Substitutions in a minibinder against a DUF2695 protein

The starting design is an 84-residue minibinder that rests two helices and a loop against its target, a DUF2695 domain-containing protein from Pseudomonadota.

Starting design: GNGEEEIILQLSPEDREFFRVYLEYVEEGKDEKYKKMSPRIREVLLEVKKGVNRGAVVIKASYEKIYPYLLKLAREYYMELLLQ

Target: MKTALGSRVAFMKTEDRNRKNAWKAQQRQEAQSAFPLSNVLLESLFQSVETRVENEGCDHTYRFTSGWLSDHQLASTPVLDWLAEHGGFCDCEVVANARDHWEQNK

All structures and outcomes here are computed from predicted models of the interface, and none is measured.

The binder's Arg40 and Ile41 in helix 2, and Ile66 and Tyr69 in helix 3, gather around the target's Phe89. Binder Ser38 and Arg40 make polar contacts with target Glu93, while Lys36 and Lys65 form salt bridges with target Asp100 and Asp81, respectively. Farther along helix 3, Met79, Glu80 and Leu83 lie against target Trp23.

The first design carries Y34P, in the loop before helix 2, and is strongly favored by the calculation. Tyr34 had no lasting contact, and Pro34 only grazes target Asn97. Its neighbors gain more: Lys35 makes a backbone hydrogen bond to target Asn97 and leans on Asp100, and Lys36 meets target Cys92, although Ile41 lets go of target Glu93 and Leu83 of target Arg19. Proline restricts the backbone, so it probably holds the loop in a shape that suits the target. This design becomes the running best.

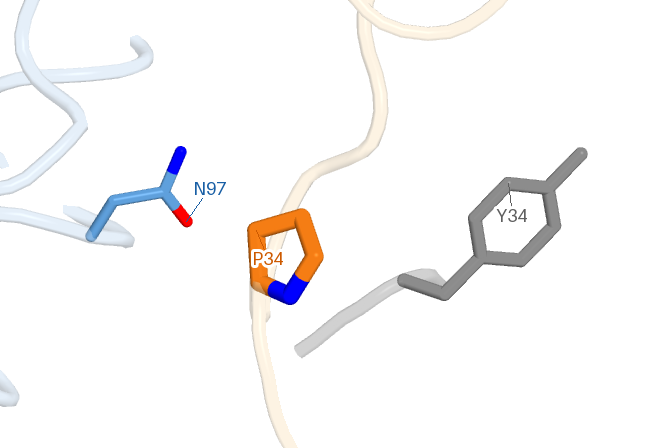
Y34P beside target Asn97, with the old side chain gray, the new one orange and the target blue, and the old binder laid onto the new pose. The close-ups each come from a single predicted structure, whose polar contacts are dashed; a bond that most other predictions lack is treated as absent in the text.

With I41M and R42K in helix 2, the modelled interaction gets stronger. Ile41 touched target Phe89, whereas the longer, more flexible Met41 reaches Glu93 as well. Position 42 has no steady contact either way. Elsewhere, binder Lys72 trades packing against target Glu85 for a hydrogen bond to its backbone. The two substitutions cannot be credited separately, and both are carried forward.

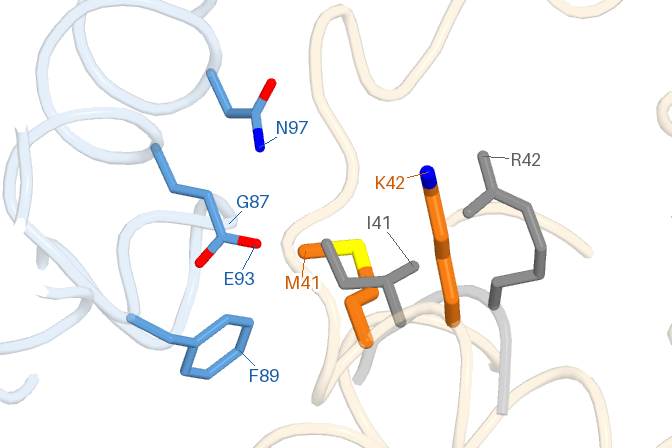
I41M and R42K with target Gly87, Phe89, Glu93 and Asn97.

P34L gives a much poorer predicted binder. Leucine loses proline's light touch on target Asn97, which seems too little to explain the drop. A looser loop is a plausible cause, and Pro34 stays.

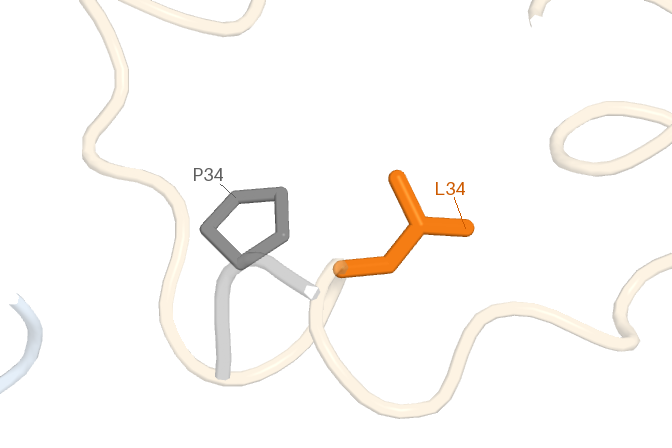
P34L, with the old binder laid onto the new pose and no target residue near enough to draw.

Y25R in helix 1 and L45F in helix 2 are together expected to help. Neither position holds a target contact before or after, yet binder Lys35 gains a salt bridge to target Asp100 while leaving Ala96, and Met41 now meets target Gly87. The effect may be indirect, through how the binder's helices settle against each other. Both substitutions join the running best.

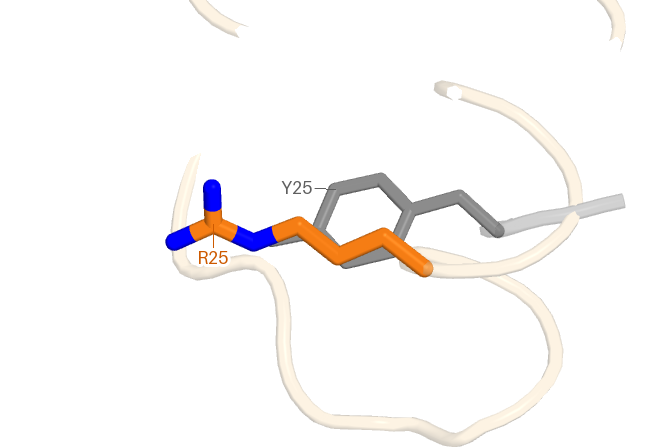
Y25R, with no target residue near enough to draw.

K35Y, in the loop, is computed to be very unfavorable. Lys35 had a backbone hydrogen bond to target Asn97, plus packing and a salt bridge with Asp100, while Tyr35 merely brushes Asn97. A neutral ring cannot supply the charge that complements aspartate, and its bulk may also displace the backbone. Lys35 is kept.

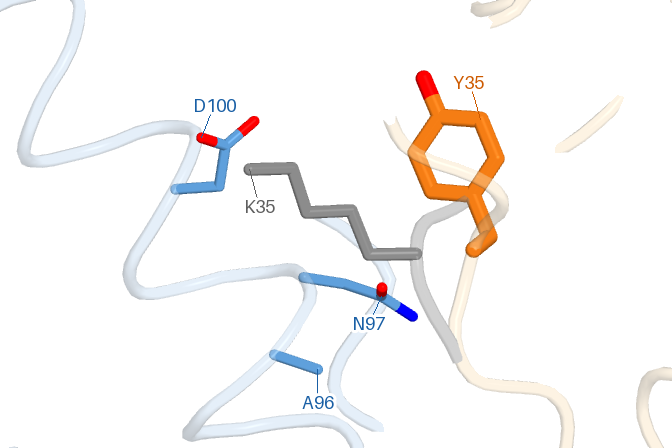
K35Y with target Ala96, Asn97 and Asp100.

P34Y restores the starting residue, and the modelled interaction gets much weaker. Tyr34 loses the slight contact with target Asn97, and binder Lys35 loses its hold on both Asn97 and Asp100. Salt bridges from Lys36 to target Asp100 and from Arg40 to target Glu93 return but do not compensate. This supports the idea that Pro34, which is retained, works by positioning its neighbor.

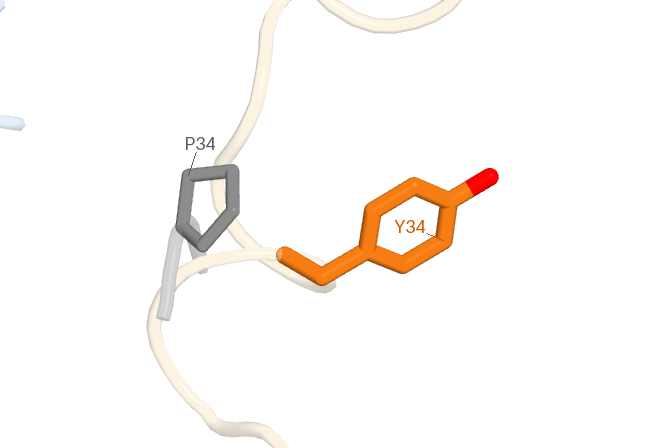
P34Y, with the old binder laid onto the new pose and no target residue in range.

I66V, in helix 3, leaves predicted binding about the same. Valine is one carbon smaller but still rests on target Phe89, and binder Arg40 picks up packing against that ring. The site seems to tolerate a smaller hydrophobic residue, though the running best keeps Ile66.

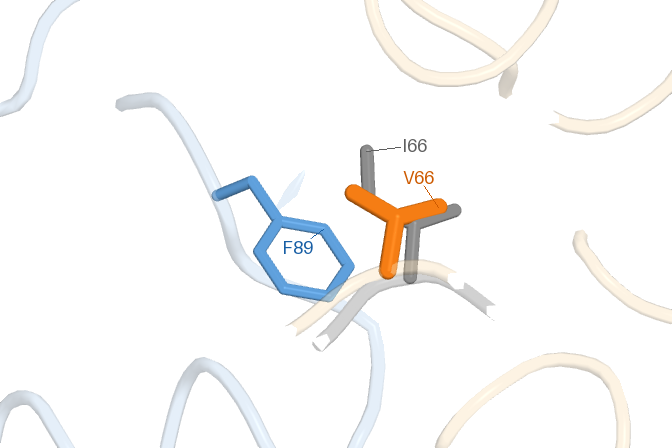
I66V beside target Phe89.

R40H, in helix 2, is roughly neutral in the calculation. Arg40 hydrogen-bonded to the backbone of target His60 and Phe89. His40 only skims His60, and binder Met41 loses target Gly87. The contacts do not explain why this costs so little, a reminder that a modelled hydrogen bond need not be essential. Arg40 remains.

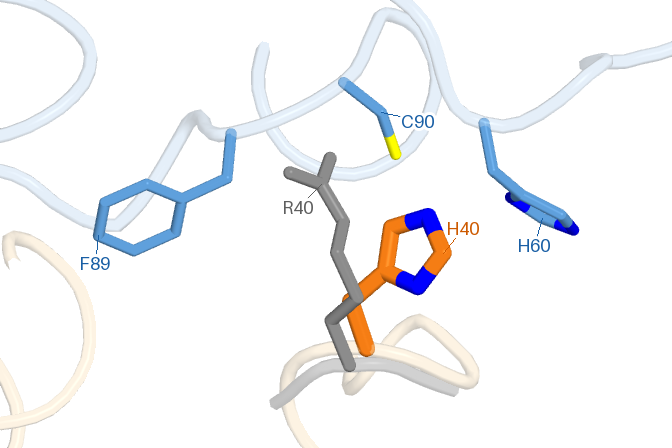
R40H with target His60, Phe89 and Cys90.

The design pairing M41Y in helix 2 with M79F in helix 3 is strongly disfavored by the calculation. Tyr41 keeps target Phe89 and Glu93 but loses Gly87, and Phe79 gives up methionine's contact with target Trp23. Rigid rings may fit less well than flexible methionines, but either substitution could be responsible. Neither is kept.

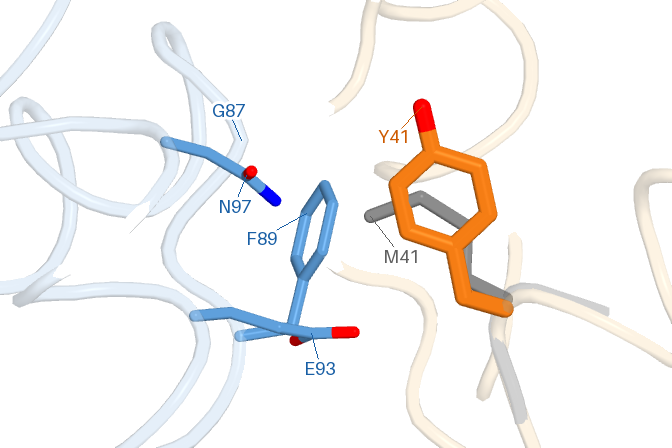
M41Y with target Gly87, Phe89, Glu93 and Asn97.

Y69A with M79F, both in helix 3, is expected to hurt greatly. Tyr69 spanned target His86, Gly87 and Phe89, whereas Ala69 reaches only Phe89. Binder Lys72 exchanges its hydrogen bonds to target His86 and the Glu85 backbone for a salt bridge with Glu85. Phe79 does retain target Trp23 this time, which casts suspicion on the missing tyrosine ring without isolating it. The running best stands.

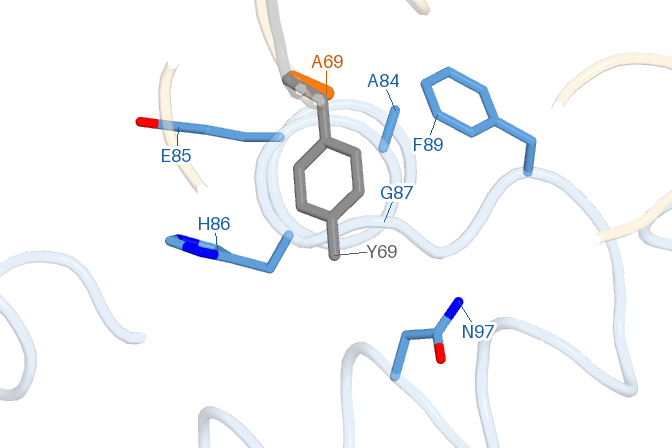
Y69A with target Ala84, Glu85, His86, Gly87, Phe89 and Asn97.

K72F, in helix 3, makes a far poorer predicted binder. Lys72 hydrogen-bonded to target His86 and the backbone of Glu85. The variant cannot be placed reliably on the target, so its contacts are unknown. A phenylalanine side chain cannot donate those hydrogen bonds, which is a likely reason, and Lys72 stays.

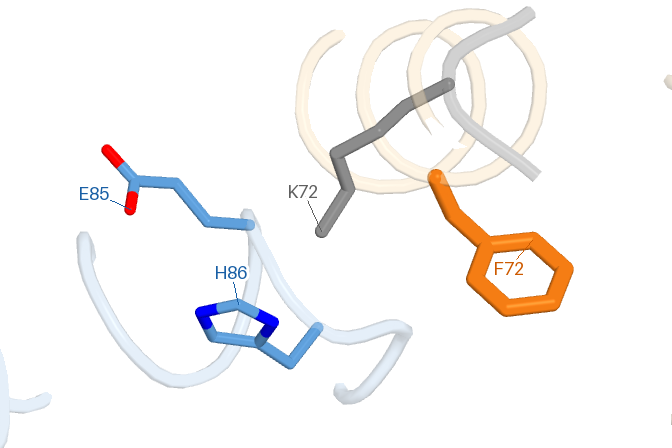
K72F laid onto the earlier design's pose, beside target Glu85 and His86.

A61E, in the loop before helix 3, makes little difference to the modelled interaction. Neither alanine nor glutamate engages the target steadily, so the added charge apparently finds no partner there. It is not carried forward.

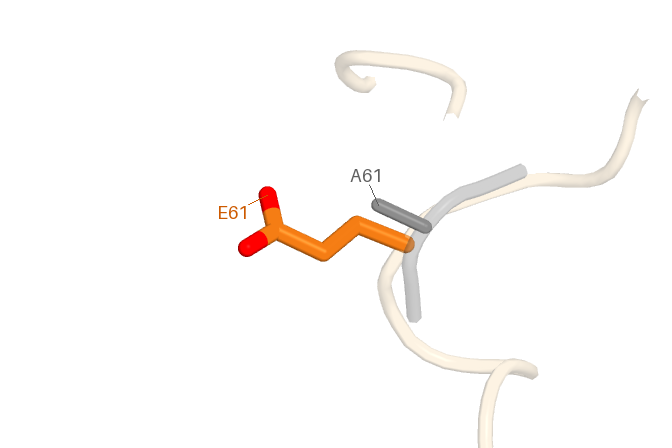
A61E, with no target residue close enough to show.

P34I in the loop and Y69M in helix 3 are together computed to be unfavorable. Ile34 makes fuller contact with target Asn97 than proline did. Met69 keeps target Gly87 and Phe89 but swaps His86 for Glu85, and binder Lys72 loses both hydrogen bonds. That also happened in the design with Ala69, so Tyr69 may help position Lys72, although neither design changes Tyr69 alone. The pair is set aside.

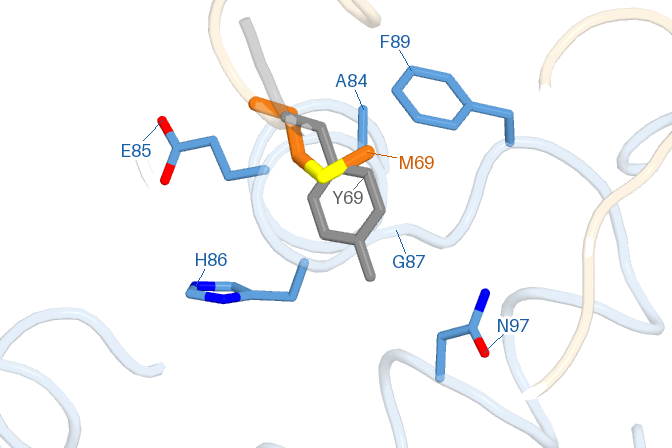
Y69M with target Ala84, Glu85, His86, Gly87, Phe89 and Asn97.

With K35N in the loop and K65H in helix 3, the modelled interaction gets far weaker. The lysines formed salt bridges with target Asp100 and Asp81, respectively, and the variant has no trustworthy placement from which to read new contacts. Removing two positive charges opposite acidic residues is a plausible cause, with each one's share unknown. Both lysines are retained.

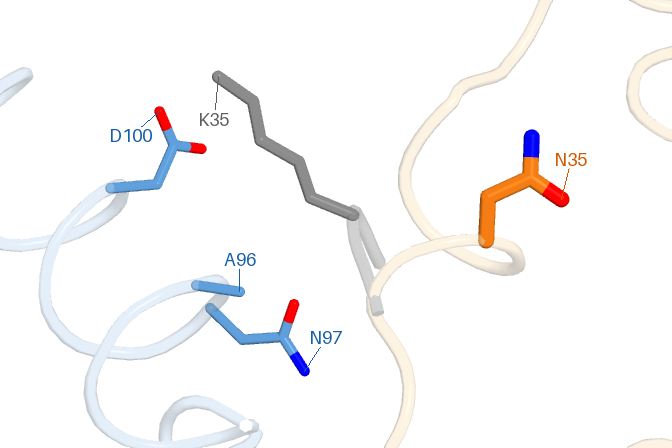
K35N laid onto the earlier design's pose, with target Ala96, Asn97 and Asp100.

I66M gives about as good a predicted binder as the running best. Methionine lies against target Phe89 as isoleucine and valine did, while binder Met41 slips off target Gly87. Hydrophobic contact seems to matter more here than exact shape. Ile66 stays.

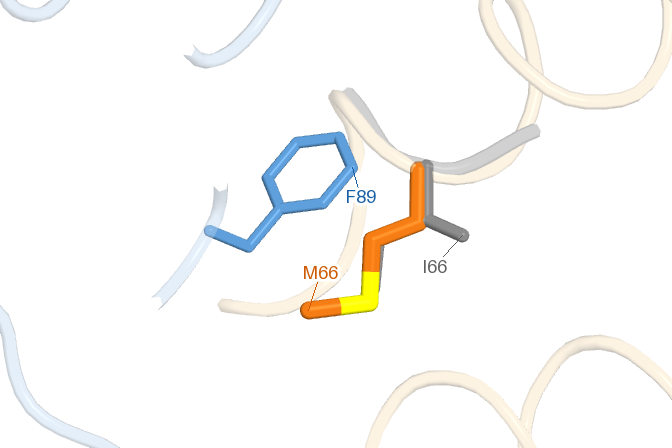
I66M beside target Phe89.

Y69E and E80D, both in helix 3, are heavily disfavored by the calculation. Tyr69 covered target His86, Gly87 and Phe89, and Glu80 lay against target Trp23. The new complex is too uncertain to assign contacts. Glutamate replaces a broad ring with a negative charge near target Glu85, and aspartate shortens the reach toward Trp23, so either might contribute. Neither is adopted.

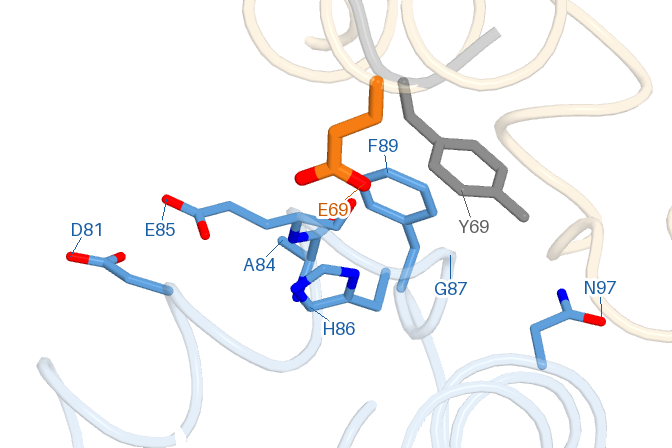
Y69E laid onto the earlier design's pose, with target residues including Glu85, His86, Gly87 and Phe89.

K65R, in helix 3, leaves the modelled interaction essentially unchanged. Arginine keeps lysine's salt bridge with target Asp81, suggesting that either positive side chain serves. The running best keeps Lys65.

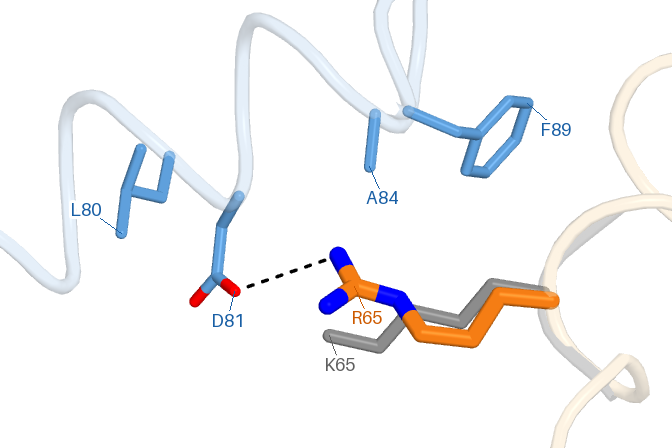
K65R with target Leu80, Asp81, Ala84 and Phe89.

The best design overall carries Y25R, Y34P, I41M, R42K and L45F. It is a far better predicted binder than the start, and its interface is modelled with confidence.

Final design: GNGEEEIILQLSPEDREFFRVYLERVEEGKDEKPKKMSPRMKEVFLEVKKGVNRGAVVIKASYEKIYPYLLKLAREYYMELLLQ

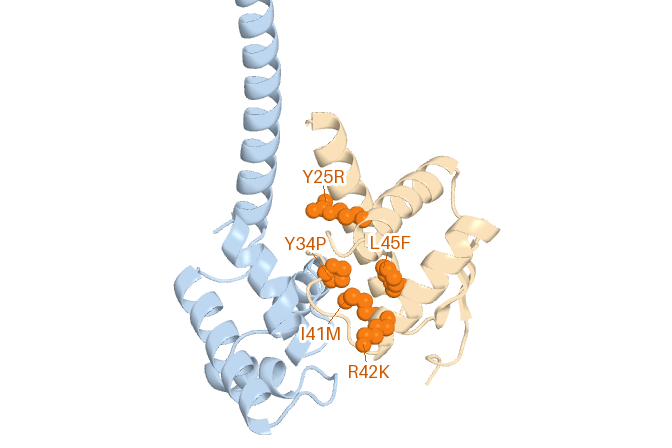
The final complex, with the target pale blue, the binder pale orange and the side chains that differ from the start as orange spheres.

Against this target, the predictions favor a hydrophobic cluster around target Phe89, flanked by positive side chains. In the binder, that cluster uses a flexible Met41, a broad aromatic Tyr69 and a nonpolar residue at 66, where isoleucine, valine and methionine fare alike. Around it, Lys35 pairs with target Asp100, lysine or arginine at 65 pairs with target Asp81, and Lys72 hydrogen-bonds to target Glu85 and His86. Binder Ser38 holds target Glu93, and Met79, Glu80 and Leu83 cover target Trp23, though none of these four is tested alone.

The predictions also favor binder residues with little direct contact: proline at 34, apparently for loop shape, and Arg25 with Phe45 as a pair. Histidine at 40 and glutamate at 61 are tolerated without gain. The clearest things to avoid are replacing Pro34 with leucine or tyrosine and putting aromatic rings in place of Lys35 or Lys72. On the less certain evidence of paired substitutions, the predictions also disfavor removing the ring at 69 or introducing rings at 41 and 79.